# Fitting a nanobody to shikimate kinase

A glutamate on a helix of bacterial shikimate kinase offers a binder several holds at once: a backbone and a carboxylate for hydrogen bonds, and a short carbon stem to pack against. The nanobody followed here starts with its CDR1 loop against this residue.

Target: MRIYLIGFMCSGKSTVGSLLSRSLNIPFYDVDEEVQKREGLSIPQIFEKKGEAYFRKLEFEVLKDLSEKENVVISTGGGLGANEEALNFMKSRGTTVFIDIPFEVFLERCKDSKERPLLKRPLDEIKNLFEERRKIYSKADIKVKGEKPPEEVVKEILLSLEGNALGG

Starting nanobody: EVQLLESGGGEVQPGGSLRLSCAASGFTLEDYSMSWYRQAPGKQREWVSHISYDGKIKYAESVKGRFTISRDNAKNTLYLQMSSLRAEDTAVYYCARDSGLYLFGVDVWGQGTLVTVKP

Modelled complex:
Amino acid sequence: MRIYLIGFMCSGKSTVGSLLSRSLNIPFYDVDEEVQKREGLSIPQIFEKKGEAYFRKLEFEVLKDLSEKENVVISTGGGLGANEEALNFMKSRGTTVFIDIPFEVFLERCKDSKERPLLKRPLDEIKNLFEERRKIYSKADIKVKGEKPPEEVVKEILLSLEGNALGG
Amino acid sequence: EVQLLESGGGEVQPGGSLRLSCAASGFTLEDYSMSWYRQAPGKQREWVSHISYDGKIKYAESVKGRFTISRDNAKNTLYLQMSSLRAEDTAVYYCARDSGLYLFGVDVWGQGTLVTVKP
Repeated sequence: MRIYLIGFMCSGKSTVGSLLSRSLNIPFYDVDEEVQKREGLSIPQIFEKKGEAYFRKLEFEVLKDLSEKENVVISTGGGLGANEEALNFMKSRGTTVFIDIPFEVFLERCKDSKERPLLKRPLDEIKNLFEERRKIYSKADIKVKGEKPPEEVVKEILLSLEGNALGG
Repeated sequence: EVQLLESGGGEVQPGGSLRLSCAASGFTLEDYSMSWYRQAPGKQREWVSHISYDGKIKYAESVKGRFTISRDNAKNTLYLQMSSLRAEDTAVYYCARDSGLYLFGVDVWGQGTLVTVKP
């Protein structure tokens, strides 16, 4: 059973992923954390020292490596889940879950994050980028409401996984 | 030191053409996603065009079919070919190292080059 969590930064993917992992008794991995572990560098340092192209290649390689595990919950960064090639790969290897949140919830949750510099852009630009990414994320197998408490989000995911298995 | 330096701005008549250049130093331009932005007097800065590190190109609706973004990796230079210019294209144009919806956003701005389309 491979479950991929995709969605915007600040959508709660890591919290939901950890809770879902405990409920299913399977390991949880975050692609961005594994990239940093492999490189011994933070993501900003990788971008600065090795470039964006290098990071994107490594990001997808880590996703592929983690996808060799038979039972796993994998959380992706906001960009990887909005990459159509990566999304198609994930859909071919397991179940993709889009943790959707309203734009206003995204702004509120990301407002004070020093590690999320996206919010330093003009608001109209952020909204346009948000809606562009939502179009791609919406191609996931399952869509859940991430504005709910994390335990309720996990319950919604579990119900959807049962429905998909029964519907078949 | 990482820097972006725009050039090629100036005055043109309506319907005219200009080619803007952006020389990158301190980094390899093709390893990053790059954008053009513009800011008209009294208005907010707005996105114009983007070329991703993997070569995918996007344009703002207002410039589609009139502007072409490109890069010359051997010269480490980004370009914006502008044609069919209109009065509303009058703005300071900025080159930007821009990773899109990513954690970093725009992390390097140029100083800008002024484009004036005469009424």

All structures and binding changes described here are computational predictions, not experimental observations.

The glutamate is target E52, which hydrogen-bonds with binder D31 and S33 and lies against binder Y32, Y53 and S99. Elsewhere, target R121 forms a salt bridge with binder D98 and a hydrogen bond with binder Y37. Each variant adds binder mutations to the parent, the best design so far.

## CDR1 and the CDR3 loop

D31N/F104L is predicted to leave binding about the same. Binder N31 keeps the hydrogen bonds to target E52 and A53, which involve only backbone atoms, and L104 settles closer to target P117. Binder R97 loses its salt bridge with target E48, while binder D107 escapes that residue's like charge. The starting design remains the parent.

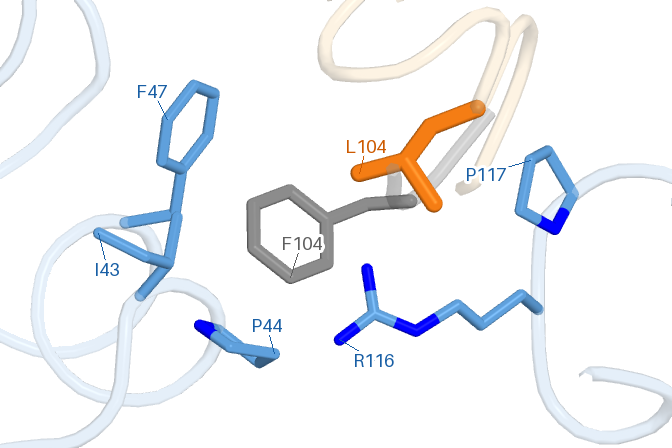
F104L near target F47, R116 and P117, with the old side chain gray, the new one orange and target residues blue. These views use one predicted model apiece and draw its polar contacts as dashes; only those that persist from model to model count as bonds in the text.

D31N/Y102P/F104L is predicted to impair binding severely, leaving no reliable pose. Only Y102P separates it from the previous variant, although the tyrosine merely grazes target M9 and R133. Proline restricts the backbone and may distort CDR3 in this sequence background.

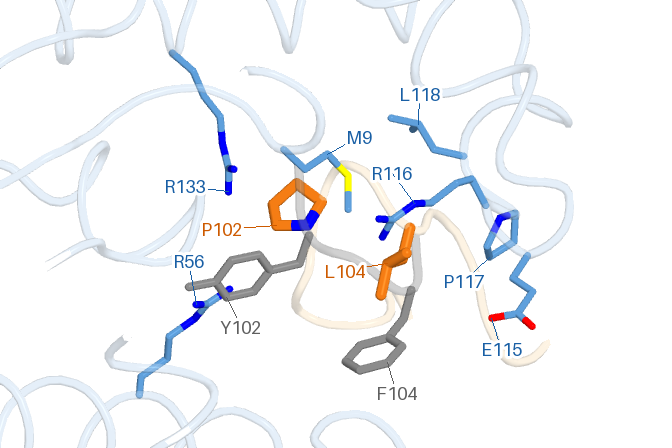
Y102P and F104L beside target M9, P117 and R133.

Y53W/D98W/L101Y also greatly impairs predicted binding, and the model cannot place the nanobody with confidence. D98W removes the charge that pairs with target R121, while Y53W enlarges a ring already resting on target E52, A53 and R56. Either could matter, as could the bulk added at binder position 101.

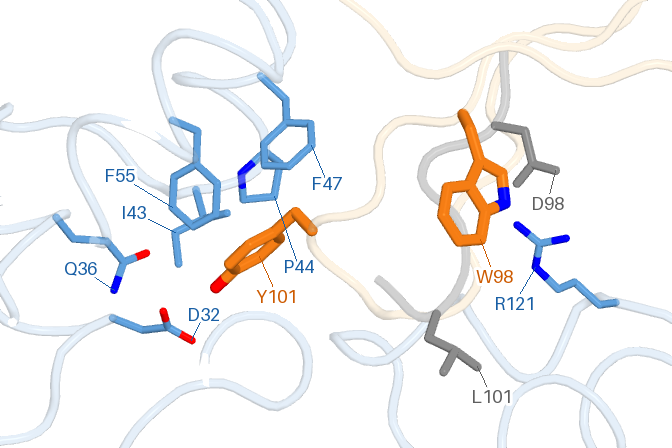
L101Y and D98W, laid onto the parent's pose, near target I43, F47 and R121.

With Y32V/Y53F/Y102R, predicted binding is again sharply impaired and the pose is uncertain. Valine cannot reproduce the hydrogen bond from binder Y32 to the backbone of target F47, and it offers less surface to target G51 and E52. The other mutations may share the blame.

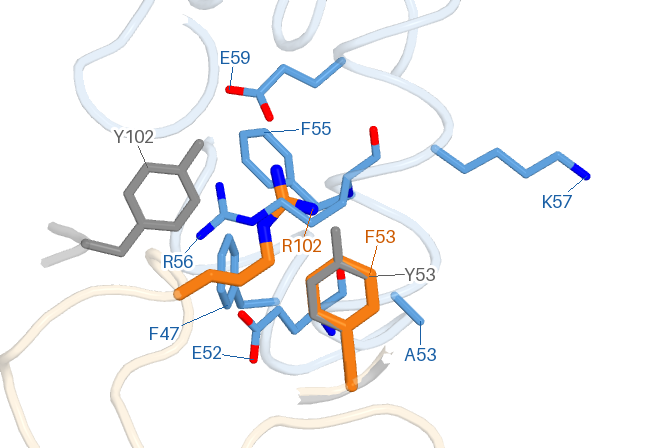
Y102R and Y53F, laid onto the parent's pose, near target E52, A53 and R56.

## CDR2, the framework and the target's N128 helix

K58R/Y102P/V106I is predicted to improve binding and becomes the parent. Where lysine only brushes target E132, binder R58 hydrogen-bonds to target N128 and lies along N128, L129 and E132, plausibly helped by its broad guanidinium group. Binder P102 packs against target M9, and I106 against target R121. The pose shifts, bringing framework Y37 onto target P122 and framework W47 onto target E125 and N128. Proline at 102 is thus acceptable in this setting, though no mutation can claim the gain alone.

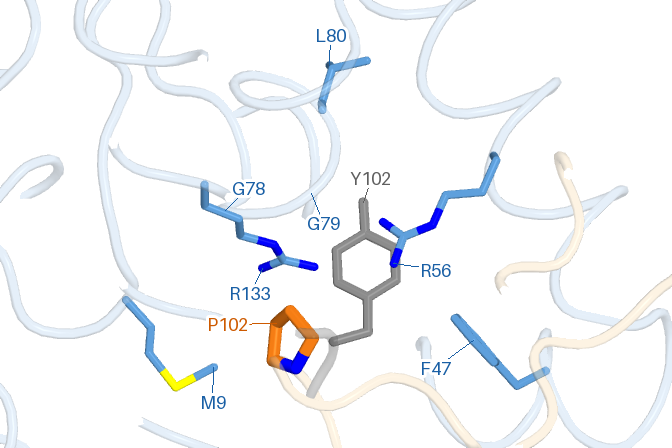
Y102P among target M9, G78, G79 and R133.

P102S/I106Y makes little predicted difference to binding, so the parent stays. Serine loosens the contact with target M9, while tyrosine keeps the packing on target R121 and adds hydrogen bonds to R121 and E125. The loss and gain may cancel.

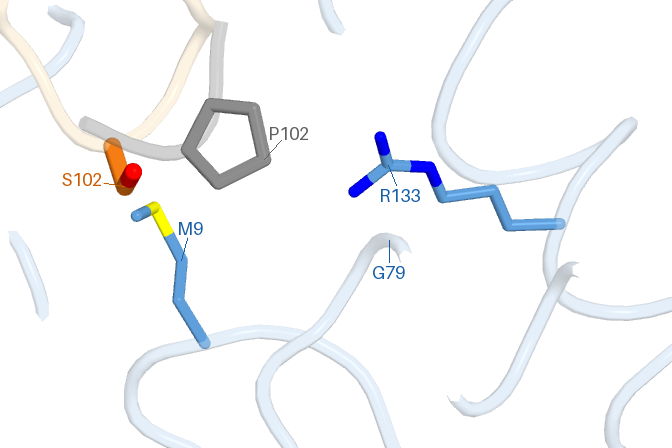
P102S beside target M9, G79 and R133.

## CDR3 between target F47 and P117

D31I/G100Q/L101V is predicted to impair binding. Binder Q100 gains packing on target F47 and E52, and V101 on target P44 and F47. However, binder positions 31 and 33 lose backbone hydrogen bonds around target E52, and binder Y37 loses its bond to target R121. The added packing apparently fails to repay those losses.

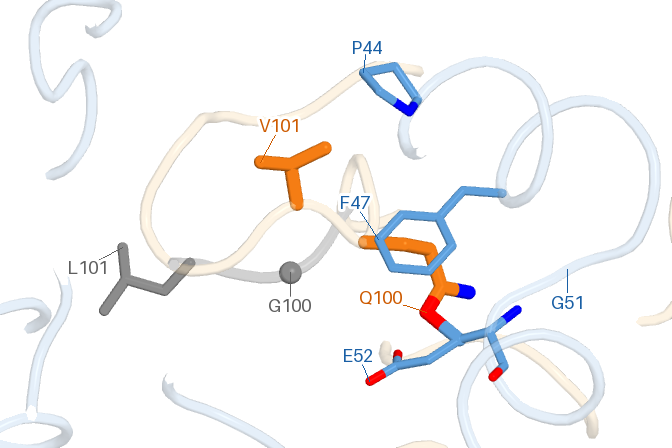
L101V and G100Q near target P44, F47 and E52, with the parent laid onto the new pose.

For K56Y/G100F, the model predicts greatly impaired binding and finds no dependable pose. In the parent, binder K56 only skims target A82, and G100 target F47. A phenyl ring may not fit where glycine sits, or the loop may need glycine's flexibility.

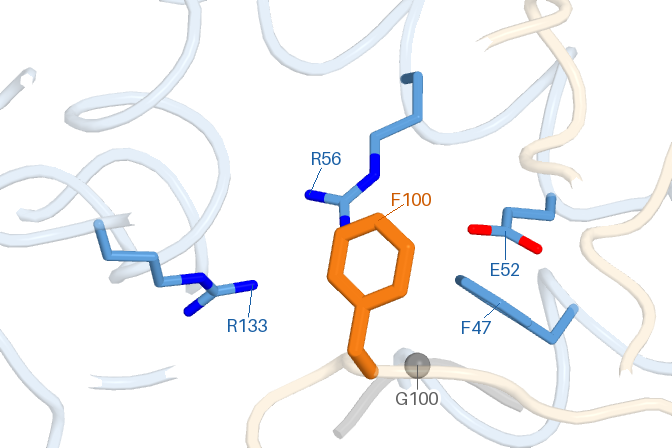
G100F near target F47, E52 and R56.

F104L/G105E improves predicted binding, and both mutations are carried forward. Binder position 104 retains its backbone hydrogen bond to target R121, and both new residues rest against target P117, whose nonpolar ring suits aliphatic carbons. F104L appeared earlier without a gain, so the benefit may depend on E105 or on the shifted pose.

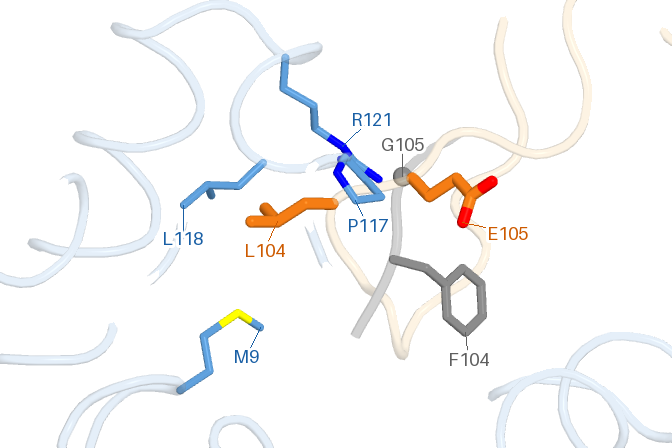
F104L and G105E near target P117 and R121, with the previous parent laid onto the new pose.

R58E/L103Y/L104F is predicted to impair binding heavily, with no trustworthy pose. R58E removes the arginine that bonds to target N128 and brings negative charge toward target E132, a plausible repulsion. Bulkier rings also replace the leucines lying against target M9 and P117.

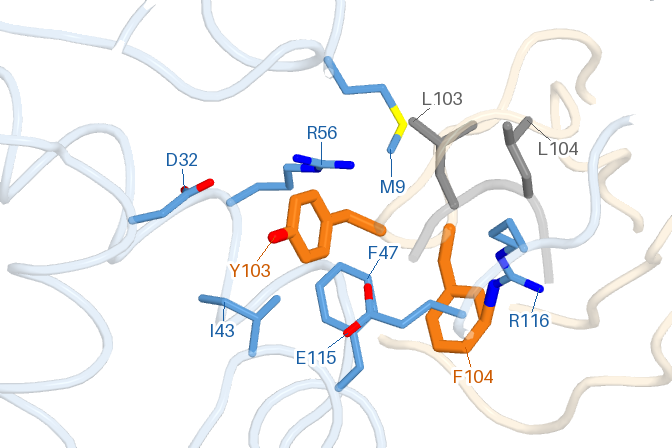
L103Y and L104F near target M9, E115 and R116.

## The surface around target F47

Y32W/S35K/E105M strongly impairs predicted binding and leaves the pose unresolved. It removes the tyrosine that bonds to the backbone of target F47 and the glutamate beside target P117. Binder S35 has no stable target contact, but a long, charged lysine there could disturb the nanobody's own packing.

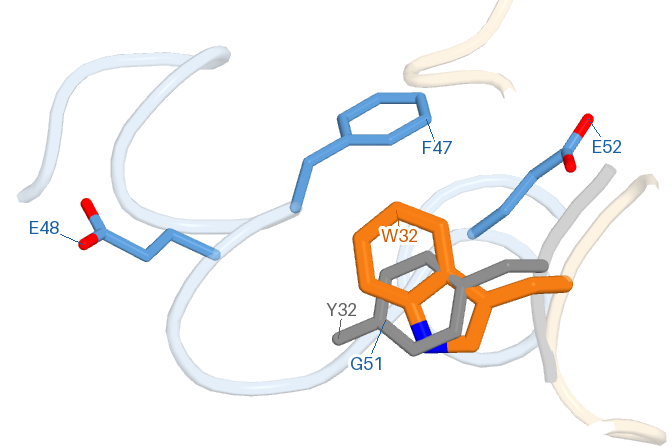
Y32W beside target F47, G51 and E52.

D31N/Y32W/L101F is predicted to improve binding and takes over as parent. Binder W32 gives up the hydrogen bond to target F47 but spreads across F47, G51 and E52. Binder F101 keeps leucine's contacts with target I43 and F47 and also reaches F55, suggesting that a ring fills this hydrophobic patch better. Binder N31 packs against target A53 and keeps that backbone bond, losing the one to E52. Since W32 is tolerated here, suspicion for the previous result moves toward S35K or E105M.

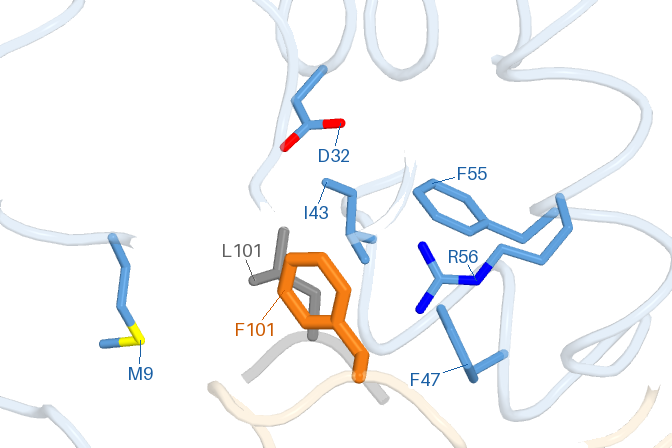
L101F among target I43, F47 and F55.

## The base of CDR3 and its neighboring loops

N31L/S99G/L103F is predicted to impair binding severely. The contacts do not explain this: binder L31 keeps its hold on target A53, G99 remains marginal to the interface, and F103 adds target F8 to the M9 contact. Glycine may make the loop too flexible.

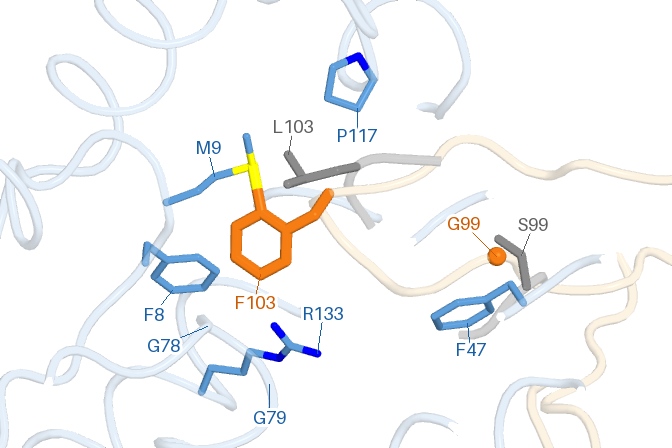
L103F and S99G near target F8, M9 and F47.

Y53T/S99I likewise brings a large predicted impairment. The shorter binder T53 still meets target E52 and A53 but no longer reaches R56, while I99 presses on target F47. Binder F101 gains contacts with target R56, G78 and G79, and binder E105 loses a salt bridge with target K120, hinting that CDR3 rearranges.

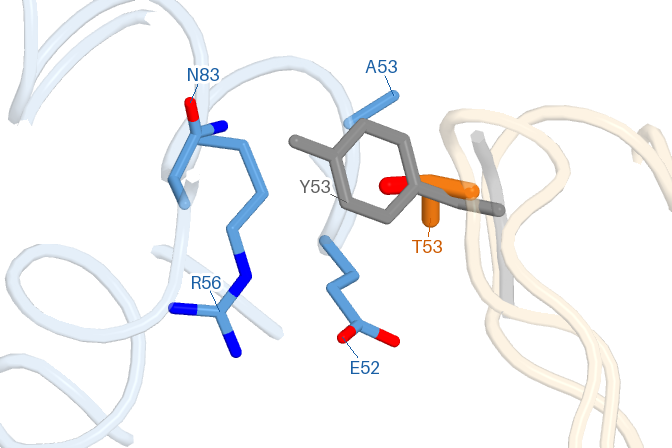
Y53T beside target E52, A53 and R56.

With N31S/R58K/S99T, predicted binding is greatly impaired. Binder S31 bonds to the backbone of target E52 and A53, T99 meets target F47, and K58 trades arginine's broad contacts for a salt bridge with target E132. The pose shifts, and framework Y37 and W47 lose packing on target P122, E125 and N128. Every replacement of binder S99 has accompanied a large loss, so serine may support the loop's shape, although no variant isolates it.

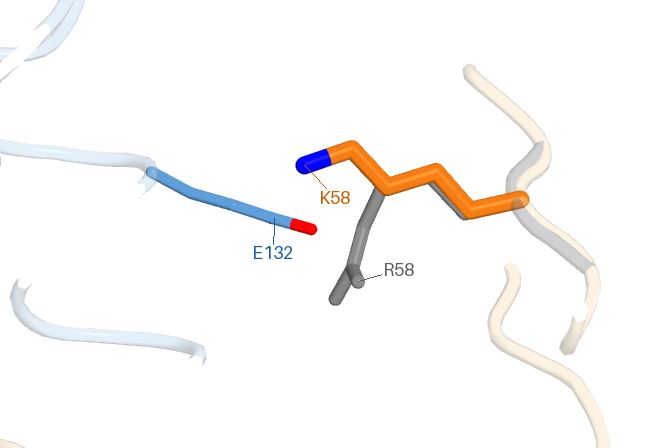
R58K beside target E132, with the parent laid onto the new pose.

## Around target E52, R121 and M9

S33D/G100R/F101W is expected to impair binding drastically, and no convincing pose emerges. Aspartate puts a negative charge where binder S33 hydrogen-bonds to target E52. Arginine and tryptophan may also crowd the space around target F47.

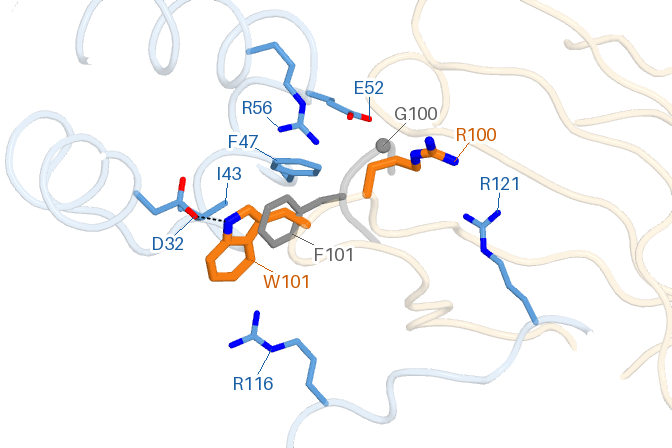
F101W and G100R near target I43, F47, E52 and R56.

S33M/D54K/D98E sharply impairs predicted binding too, again without a reliable pose. Methionine lacks the hydroxyl that serves target E52, and glutamate, despite keeping its charge, may be too long for the salt bridge with target R121. Binder D54 has no persistent target contact to lose.

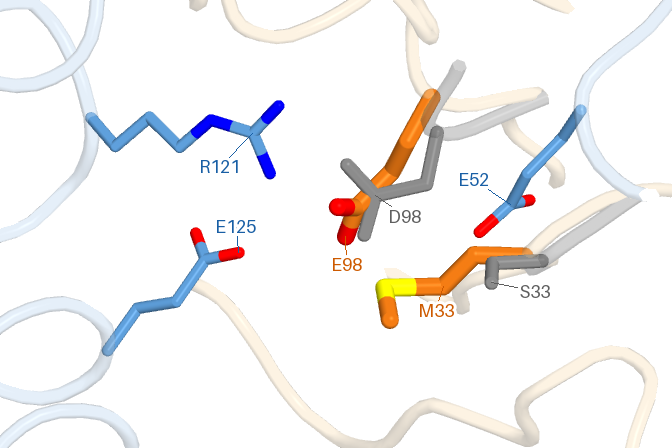
S33M and D98E, laid onto the parent's pose, near target E52, R121 and E125.

Y53E/K56N/L103Q leaves predicted binding essentially unchanged and is not kept. Binder E53 loses packing on target A53 and R56 and sits near the like charge of target E52, while N56 makes no lasting contact. Binder Q103 stays against target M9 and adds a hydrogen bond to target E115, perhaps compensating. A ring at binder position 53 therefore seems dispensable in this combination.

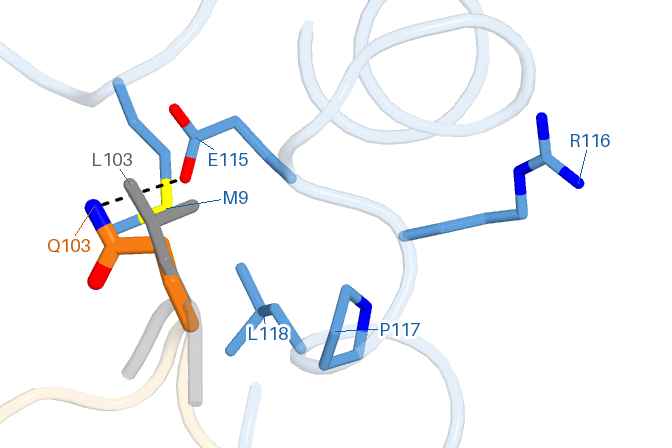
L103Q beside target M9, E115 and P117.

## What the target asks of a binder

The best design carries D31N/Y32W/K58R/L101F/Y102P/F104L/G105E/V106I. It has a confidently modelled interface and is predicted to bind far better than the starting nanobody.

Final sequence: EVQLLESGGGEVQPGGSLRLSCAASGFTLENWSMSWYRQAPGKQREWVSHISYDGKIRYAESVKGRFTISRDNAKNTLYLQMSSLRAEDTAVYYCARDSGFPLLEIDVWGQGTLVTVKP

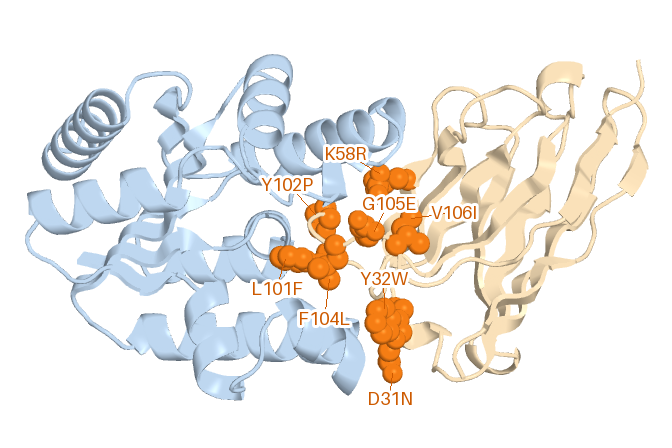
The final complex, with the target pale blue, the binder pale orange and side chains that differ from the start as orange spheres.

The predictions favor short polar anchors: binder S33 against target E52, binder D98 against target R121, and a backbone hydrogen bond from binder position 31 to target A53. Beside these, they favor aromatic binder residues W32 and F101, which together cover target I43, F47 and F55. Binder R58, with framework Y37 and W47, holds the target's N128 helix. Aliphatic side chains at binder positions 102 to 104 and 106 suit the region around target M9, P117, R121 and L129, while binder E105 pairs with target K120.

The predictions disfavor replacing binder S33, D98 or S99, enlarging G100, reversing the charge at position 58, and gaining local packing at the cost of the hydrogen bonds to target E52 and R121. These preferences come from combined mutations, so each is best judged together with its neighbors and the pose they produce.